User: The target is dual specificity protein phosphatase 5 from Clupeocephala.

Target sequence: MKVSSIDCRRLKKIIRKECGTSLIVDCRPYFSFSNSNIKGSVNANLNSIVVRRSRGGPVPLQFVIPDEKALLRLREGSISAVVVLDDRAPHWQKLKKDSIAQIVINTLNNLASGTNICFLPTSFLTPMPLQTPPLRHFKLSPITALP

Starting minibinder: MEEIERKLKEGDREHYRNQLRYLDALIGVAGAVRSDREKHRETLRDIAQMMRNIEEFLRRVEERNAQ

Modelled complex:
Amino acid sequence: MKVSSIDCRRLKKIIRKECGTSLIVDCRPYFSFSNSNIKGSVNANLNSIVVRRSRGGPVPLQFVIPDEKALLRLREGSISAVVVLDDRAPHWQKLKKDSIAQIVINTLNNLASGTNICFLPTSFLTPMPLQTPPLRHFKLSPITALP
Amino acid sequence: MEEIERKLKEGDREHYRNQLRYLDALIGVAGAVRSDREKHRETLRDIAQMMRNIEEFLRRVEERNAQ
């Protein structure tokens, strides 16, 4: 498994030049992600039960990537680079085996193609602004709001 | 449309749905391990805890929205 560490400059290049073929997976707790996040990122918020039952191994991809559009892009091979964002470790070699970021990386390693996995510690995001989602002004999408 | 889902903002609603998907998966596991008493009991405990986690999530959403 190859995981590369990247910094804020590389992330900005990925967003600018590879936005259609890249995916940012944010492994921070949901309420941290909800408070502020990188536009277009998805939250891999695995709860403690999922983490314990995984025993550090891969989990079903839909639990890592709950966003259905992003999940489809991954399964179709449309994503060439996945950026795993984590606030707990300074680099991927120091990830605990049962951490969310490690479980995400292990799950992504099972993808059929040679998808590049990039690791980005949140400490490297200091010069890059995070966005706050519009909380009270969300309008329900007619498609997503209908059962 | 569930009353709870209608009141949730889109990001909170997607998170809520994801937690329900995991709860459904745990219920399926409970059925699959029914003949193994220890695994079945553990899975039932995990189901109960997942339900409590979902209720705590909703409580935290309400607290955040009240600020």
């Amino acid at each position: 498994m190859k995981v590369s560490s990247i910094d804020c400059r590389r992330l900005k290049k990925i967003i600018r030049k590879e936005c259609g073929t890249s995916l940012i997976v944010d492994c921070r707790p949901y309420f941290s992600f909800s408070n502020s996040n990188i536009k277009g990122s998805v939250n891999a918020n695995l709860n403690s039960i999922v983490v314990r039952r995984s025993r550090g191994g891969p989990v079903p991809l839909q639990f890592v990537i709950p966003d259905e559009k992003a999940l489809l892009r991954l399964r179709e091979g449309s994503i060439s680079a996945v950026v795993v964002l984590d606030d707990r470790a300074p680099h991927w070699q120091k990830l605990k085996k049962d951490s969310i970021a490690q479980i995400v990386i292990n799950t992504l390693n099972n993808l059929a193609s040679g998808t590049n996995i990039c690791f980005l510690p949140t400490s490297f995001l200091t010069p890059m602004p995070l966005q706050t989602p519009p909380l009270r002004h969300f309008k329900l999408s007619p498609i997503t709001a209908l059962p | 449309m569930e009353e709870i889902e209608r009141k949730l903002k889109e990001g909170d609603r997607e998170h809520y749905r994801n937690q329900l998907r995991y709860l459904d998966a745990l219920i399926g596991v409970a059925g699959a391990v029914r003949s193994d008493r220890e695994k079945h009991r553990e899975t039932l405990r995990d189901i109960a805890q997942m339900m409590r986690n979902i209720e705590e999530f909703l409580r935290r959403v309400e607290e955040r929205n009240a600020q």

None of these binders has been made or tested; their structures and binding effects are predictions.

Binder Asp46, on helix 3, rests against target Ile49 and forms salt bridges with target Arg52 and Arg53. Is Asp46Arg likely to hurt the interaction?

Advisor: Yes, it is predicted to hurt badly. The variant has no reliable placement on the target, so its contacts cannot be read. The likely cause is charge reversal, which puts a positive side chain against the arginines that aspartate attracts. Asp46 stays.

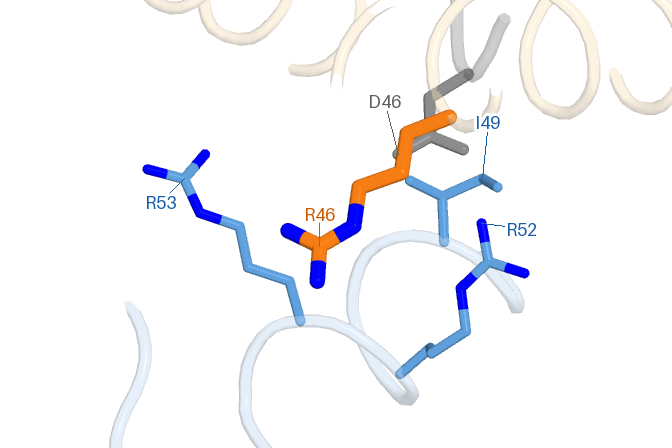
Asp46Arg beside target Ile49, Arg52 and Arg53, with the old side chain gray, the new one orange and target residues blue. Dashes in these pictures mark polar contacts in a single prediction; the text goes by what most predictions agree on, which may be fewer bonds.

User: Binder Glu14, on helix 2, has no steady contact with the target. How do you rate Glu14Gln?

Advisor: Beneficial, by the prediction. Gln14 hydrogen-bonds to target Asp67, and binder Arg21 comes to rest on target Phe63. A neutral amide of similar size probably relieves repulsion from Asp67. This variant becomes the baseline.

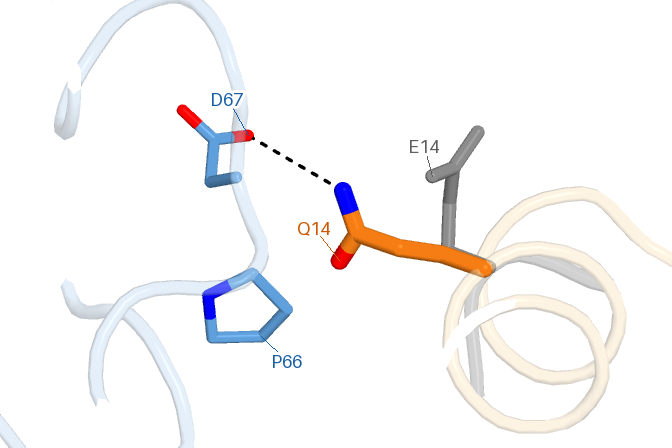
Glu14Gln with target Pro66 and Asp67.

User: Binder Met50, on helix 3, lies against target Asn47 and Ile49. In the model, does Met50Ala tighten or loosen the complex?

Advisor: It loosens the modelled complex. Ala50 only grazes Ile49, and binder Gln19 loses its hydrogen bond to target Asn47. A methyl group seems too small to fill the space methionine occupies. The baseline keeps Met50.

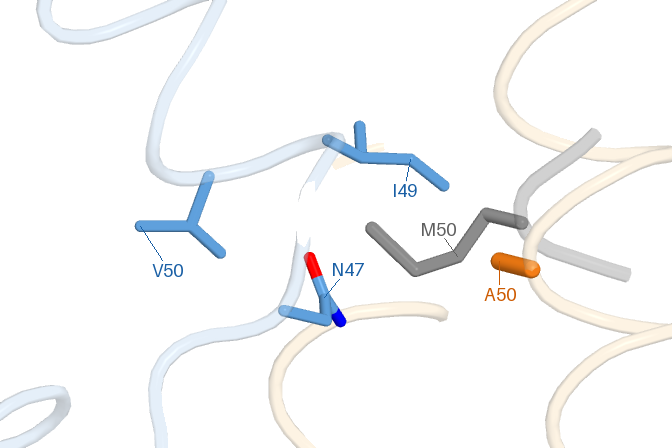
Met50Ala with target Asn47, Ile49 and Val50.

User: Further along helix 3, binder Phe57 sits against target Tyr30 and Phe31. Is Phe57Lys likely to harm binding?

Advisor: Yes, the predicted harm is large, and no dependable bound arrangement emerges. Lysine presumably cannot replace the broad nonpolar face that suits these aromatic rings, and its charge would be costly to bury. Phe57 is retained.

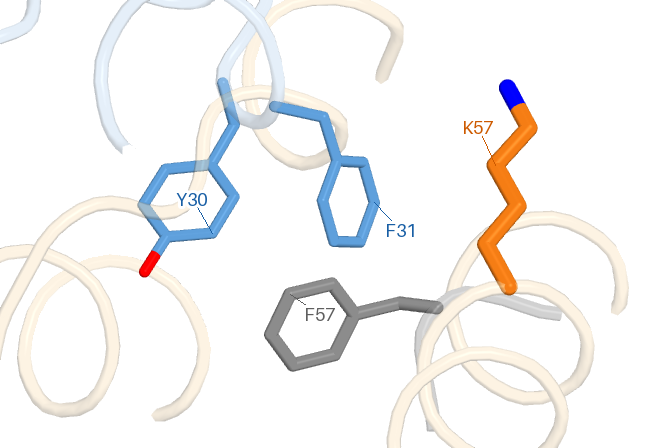
Phe57Lys laid onto the baseline's pose, with target Tyr30 and Phe31.

User: Binder Thr43, also on helix 3, hydrogen-bonds to target Arg53. Rate Thr43Glu for its effect on binding.

Advisor: Very harmful, the prediction suggests. The model cannot place this variant with confidence. An acid near target arginines looks attractive on charge alone, but the longer side chain may not fit where compact threonine does. The baseline is unchanged.

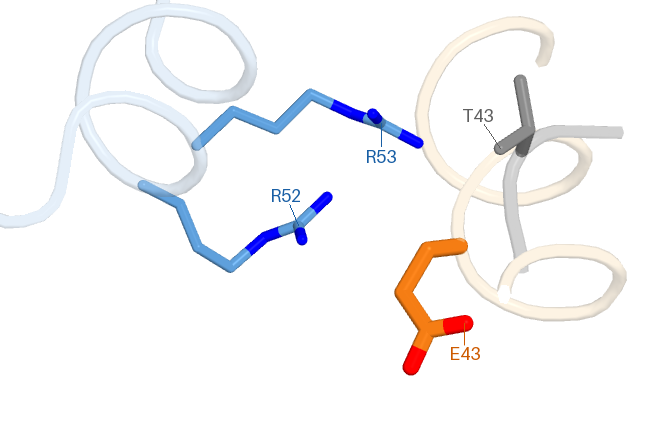
Thr43Glu superimposed on the baseline's pose, with target Arg52 and Arg53.

User: Thr43Gln puts a neutral amide in place of that same partner of target Arg53. Does the computed complex tighten or loosen?

Advisor: It is computed to loosen greatly, again without a trustworthy pose. Since glutamate and glutamine both fare badly, their shared length and shape are a likelier cause than charge. Thr43 stays.

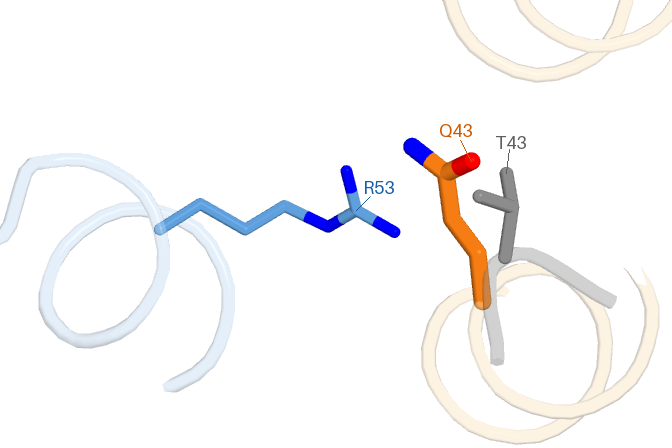
Thr43Gln laid onto the baseline's pose, with target Arg53.

User: Binder Glu42, on helix 3, forms a salt bridge with target Arg52. Would Glu42Asp hurt the interaction?

Advisor: No, predicted binding stays about the same. The shorter Asp42 loses the bridge and just brushes target Arg53. That suggests the bridge adds little, as is common for ion pairs exposed to water. The replacement is not carried forward.

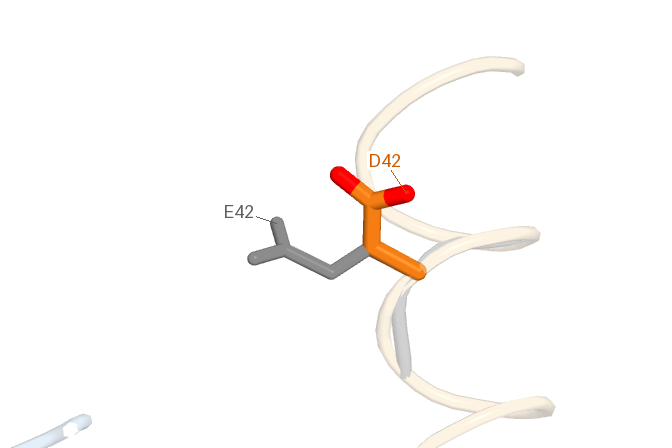
Glu42Asp, with the old binder laid onto the new pose and no target residue near enough to draw.

User: How would you rate Met50Val, at the binder methionine that meets target Asn47 and Ile49?

Advisor: Harmful, according to the model. Val50 keeps contact with Ile49 alone. Binder Tyr22 also picks up target Ile49, but loses its contact with target Asn47 and its hydrogen bond to the backbone of target Phe63. Valine is nonpolar, yet probably too short to stand in for methionine, and its branching suits a helix less well. Met50 remains.

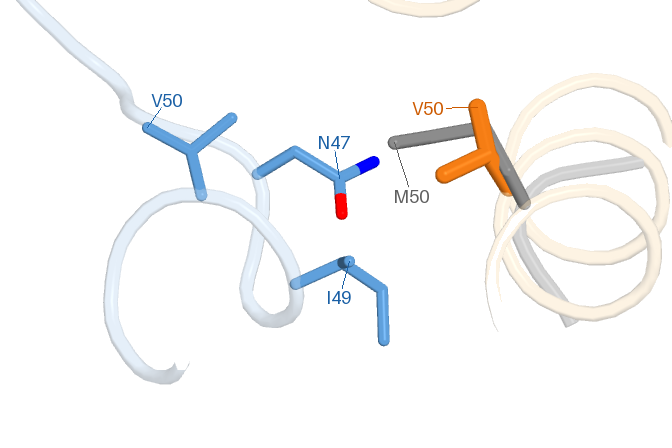
Met50Val with target Asn47, Ile49 and Val50.

User: Binder Tyr22, on helix 2, touches target Asn47, Val50 and Phe63 and hydrogen-bonds to the Phe63 backbone. Does Tyr22Arg tighten or loosen the modelled complex?

Advisor: It loosens it in the model. Arg22 hydrogen-bonds to target Asn45 and to the backbones of Asn45 and Phe63, and lies against target Leu46 and Phe63. Meanwhile, binder Arg21 loses its contact with Phe63. The new bonds may not repay the cost of confining a long, charged side chain in a partly nonpolar site. The baseline stands.

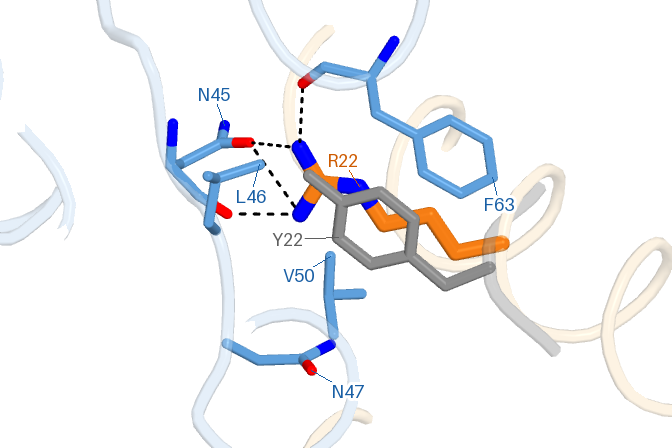
Tyr22Arg among target Asn45, Leu46, Asn47, Val50 and Phe63.

User: Binder Glu10, at the start of helix 2, makes no lasting target contact. Is Glu10Pro likely to hurt?

Advisor: No, it is predicted to help. Pro10 makes no lasting contact either, so contacts do not explain the gain. Proline often suits the first turn of a helix, and it may steady the neighbouring binder Gly11 and Asp12, which bond to target Tyr30. The baseline now carries Pro10 and Gln14.

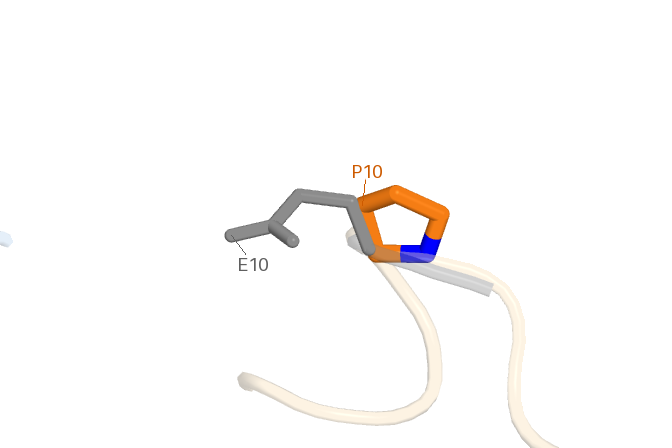
Glu10Pro, with no target residue close enough to show.

User: In this baseline, binder Gln14 only skims target Pro66 and Asp67. Rate Gln14Arg.

Advisor: Neutral, as predicted binding hardly moves. Arg14 does form a salt bridge with Asp67. With glutamine ahead of glutamate and arginine no better than glutamine, removing the negative charge appears to matter more than adding a positive one. Gln14 stays.

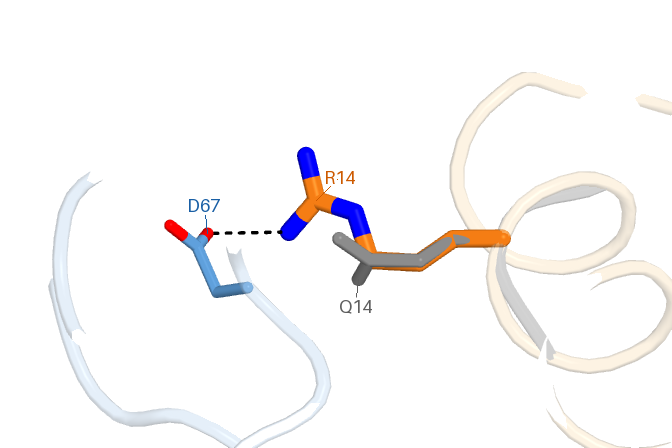
Gln14Arg with target Asp67, the old binder laid onto the new pose.

User: Glu42Tyr puts an aromatic ring where the binder has its salt bridge to target Arg52. Does the complex tighten or loosen?

Advisor: Neither; the modelled complex is about as stable as before. Tyr42 gives up the bridge and makes only glancing contact with target Arg53. Together with the aspartate variant, this points to a tolerant position at the edge of the interface. The baseline keeps Glu42.

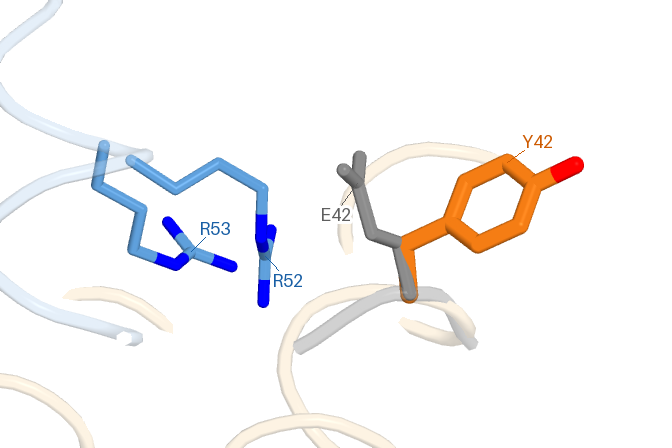
Glu42Tyr with target Arg52 and Arg53.

User: Binder Asp12, on helix 2, leans on target Tyr30 and hydrogen-bonds to it through both backbone and side chain. Would Asp12Ile weaken the interaction?

Advisor: Yes, weaker binding is expected. Ile12 keeps the packing and the backbone bond, but the side-chain bond disappears, as does the backbone bond from binder Gly11 to Tyr30. New contacts from binder Ala25 to target Phe63 and binder Arg64 to target Phe31 do not compensate. Tyr30 seems to need a polar partner here, and Asp12 is kept.

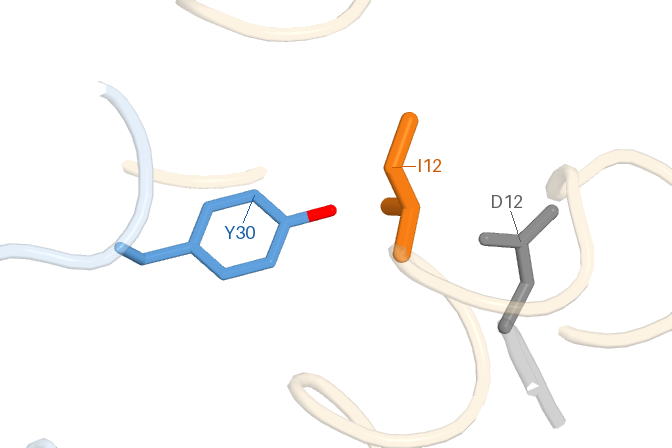
Asp12Ile with target Tyr30.

User: Binder Gln19, on helix 2, hydrogen-bonds to target Asn47. How does Gln19Ser rate?

Advisor: Harmful, in the prediction. Ser19 has no consistent target contact, probably because it cannot reach Asn47. Elsewhere, binder Arg21 gains a salt bridge with target Glu68, and binder Leu26 and Met50 settle against target Ile49 and Asn47 respectively, without making up the loss. Gln19 stays.

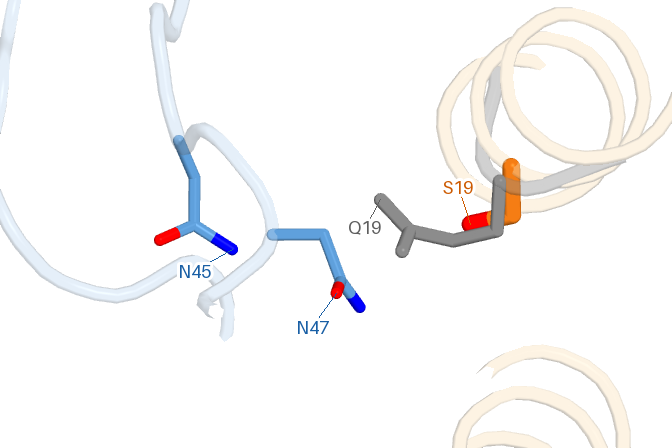
Gln19Ser with target Asn45 and Asn47.

User: In the current baseline, binder Met50 rests on target Ile49. Does Met50Trp tighten or loosen the computed complex?

Advisor: It loosens the computed complex severely. Trp50 touches target Asn47, Ile49 and Val50, but binder Gln19 loses its bond to Asn47. Binder Arg21 also loses its contact with target Phe63 and its bond to the backbone of target Gln62. The bulky ring may wedge helix 2 away. With alanine and valine apparently too small, flexible Met50 looks well matched to the space and is retained.

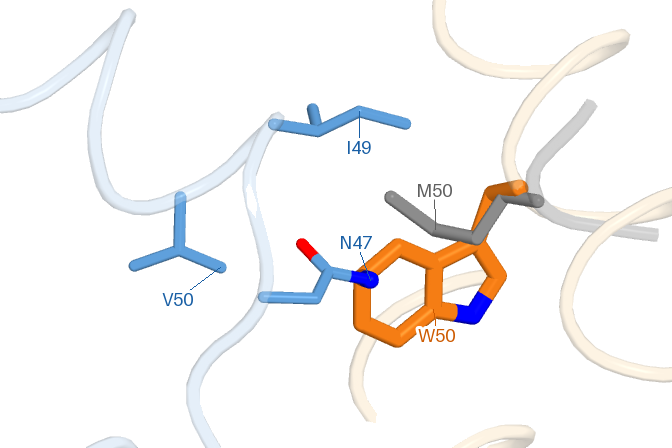
Met50Trp with target Asn47, Ile49 and Val50.

User: Binder Tyr22 now contacts target Leu46, Asn47, Val50 and Phe63, and still bonds to the Phe63 backbone. Is Tyr22Gln likely to hurt?

Advisor: No, predicted binding improves. Gln22 hydrogen-bonds to the backbones of target Asn45 and Asn47 while staying against Leu46, Val50 and Phe63. Binder Asn18 gains packing and a hydrogen bond to the backbone at target Phe63, and binder Gln19 gains a bond to target Asn45. Binder Arg21 lets go of target Gln62 and Phe63, and binder Thr43 loses its bond to target Arg53.

Smaller than tyrosine and, unlike arginine, uncharged, glutamine may satisfy the target's backbone while letting its neighbours draw closer. It joins the baseline.

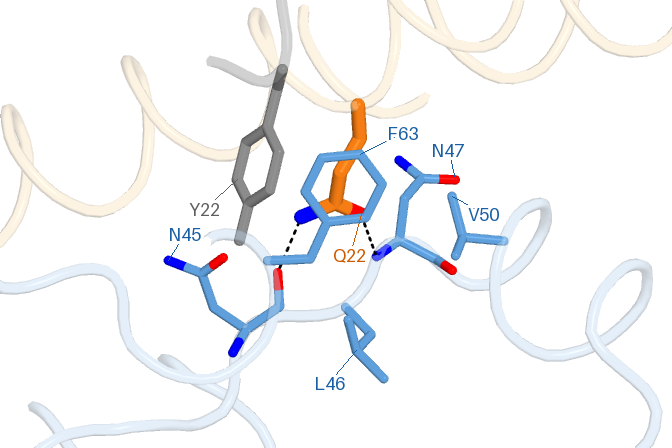
Tyr22Gln among target Asn45, Leu46, Asn47, Val50 and Phe63.

User: Which design is best overall?

Advisor: The one combining Glu10Pro, Glu14Gln and Tyr22Gln. It is predicted to bind far better than the start, and its interface is modelled with confidence.

Final sequence: MEEIERKLKPGDRQHYRNQLRQLDALIGVAGAVRSDREKHRETLRDIAQMMRNIEEFLRRVEERNAQ

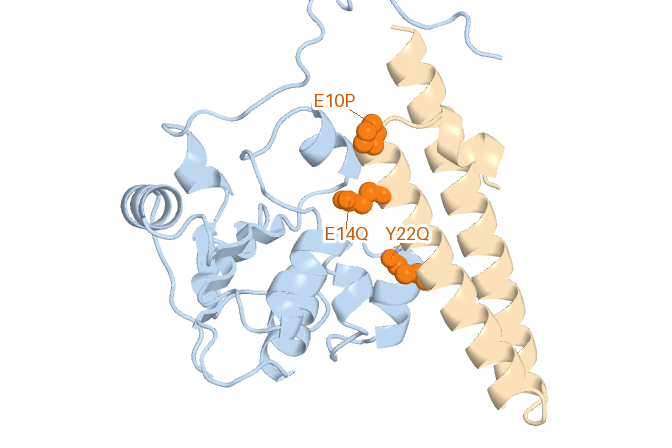
The whole final complex, with the target pale blue, the binder pale orange and side chains that differ from the start as orange spheres.

User: What does this target want from a binder?

Advisor: On binder helix 3, the predictions favor an acid at 46 facing target Arg52 and Arg53, a flexible, medium-sized nonpolar residue at 50 against target Ile49, and an aromatic ring at 57 against target Tyr30 and Phe31. Compact threonine is preferred at 43, perhaps for its fit, since the best design lacks its hydrogen bond. Position 42 is tolerant.

On helix 2, they favor polar side chains with suitable reach: aspartate at 12 for target Tyr30, glutamine at 19 and 22 for the target loop from Asn45 to Asn47, and a non-acidic residue at 14 near target Asp67. Proline suits position 10, possibly by shaping the binder itself.

They disfavor positive charge at binder positions 22, 46 and 57, longer side chains at 43, a nonpolar residue at 12, a short one at 19, and either shrinking or enlarging 50. An added contact does not ensure better predicted binding, especially when neighbouring contacts are lost with it.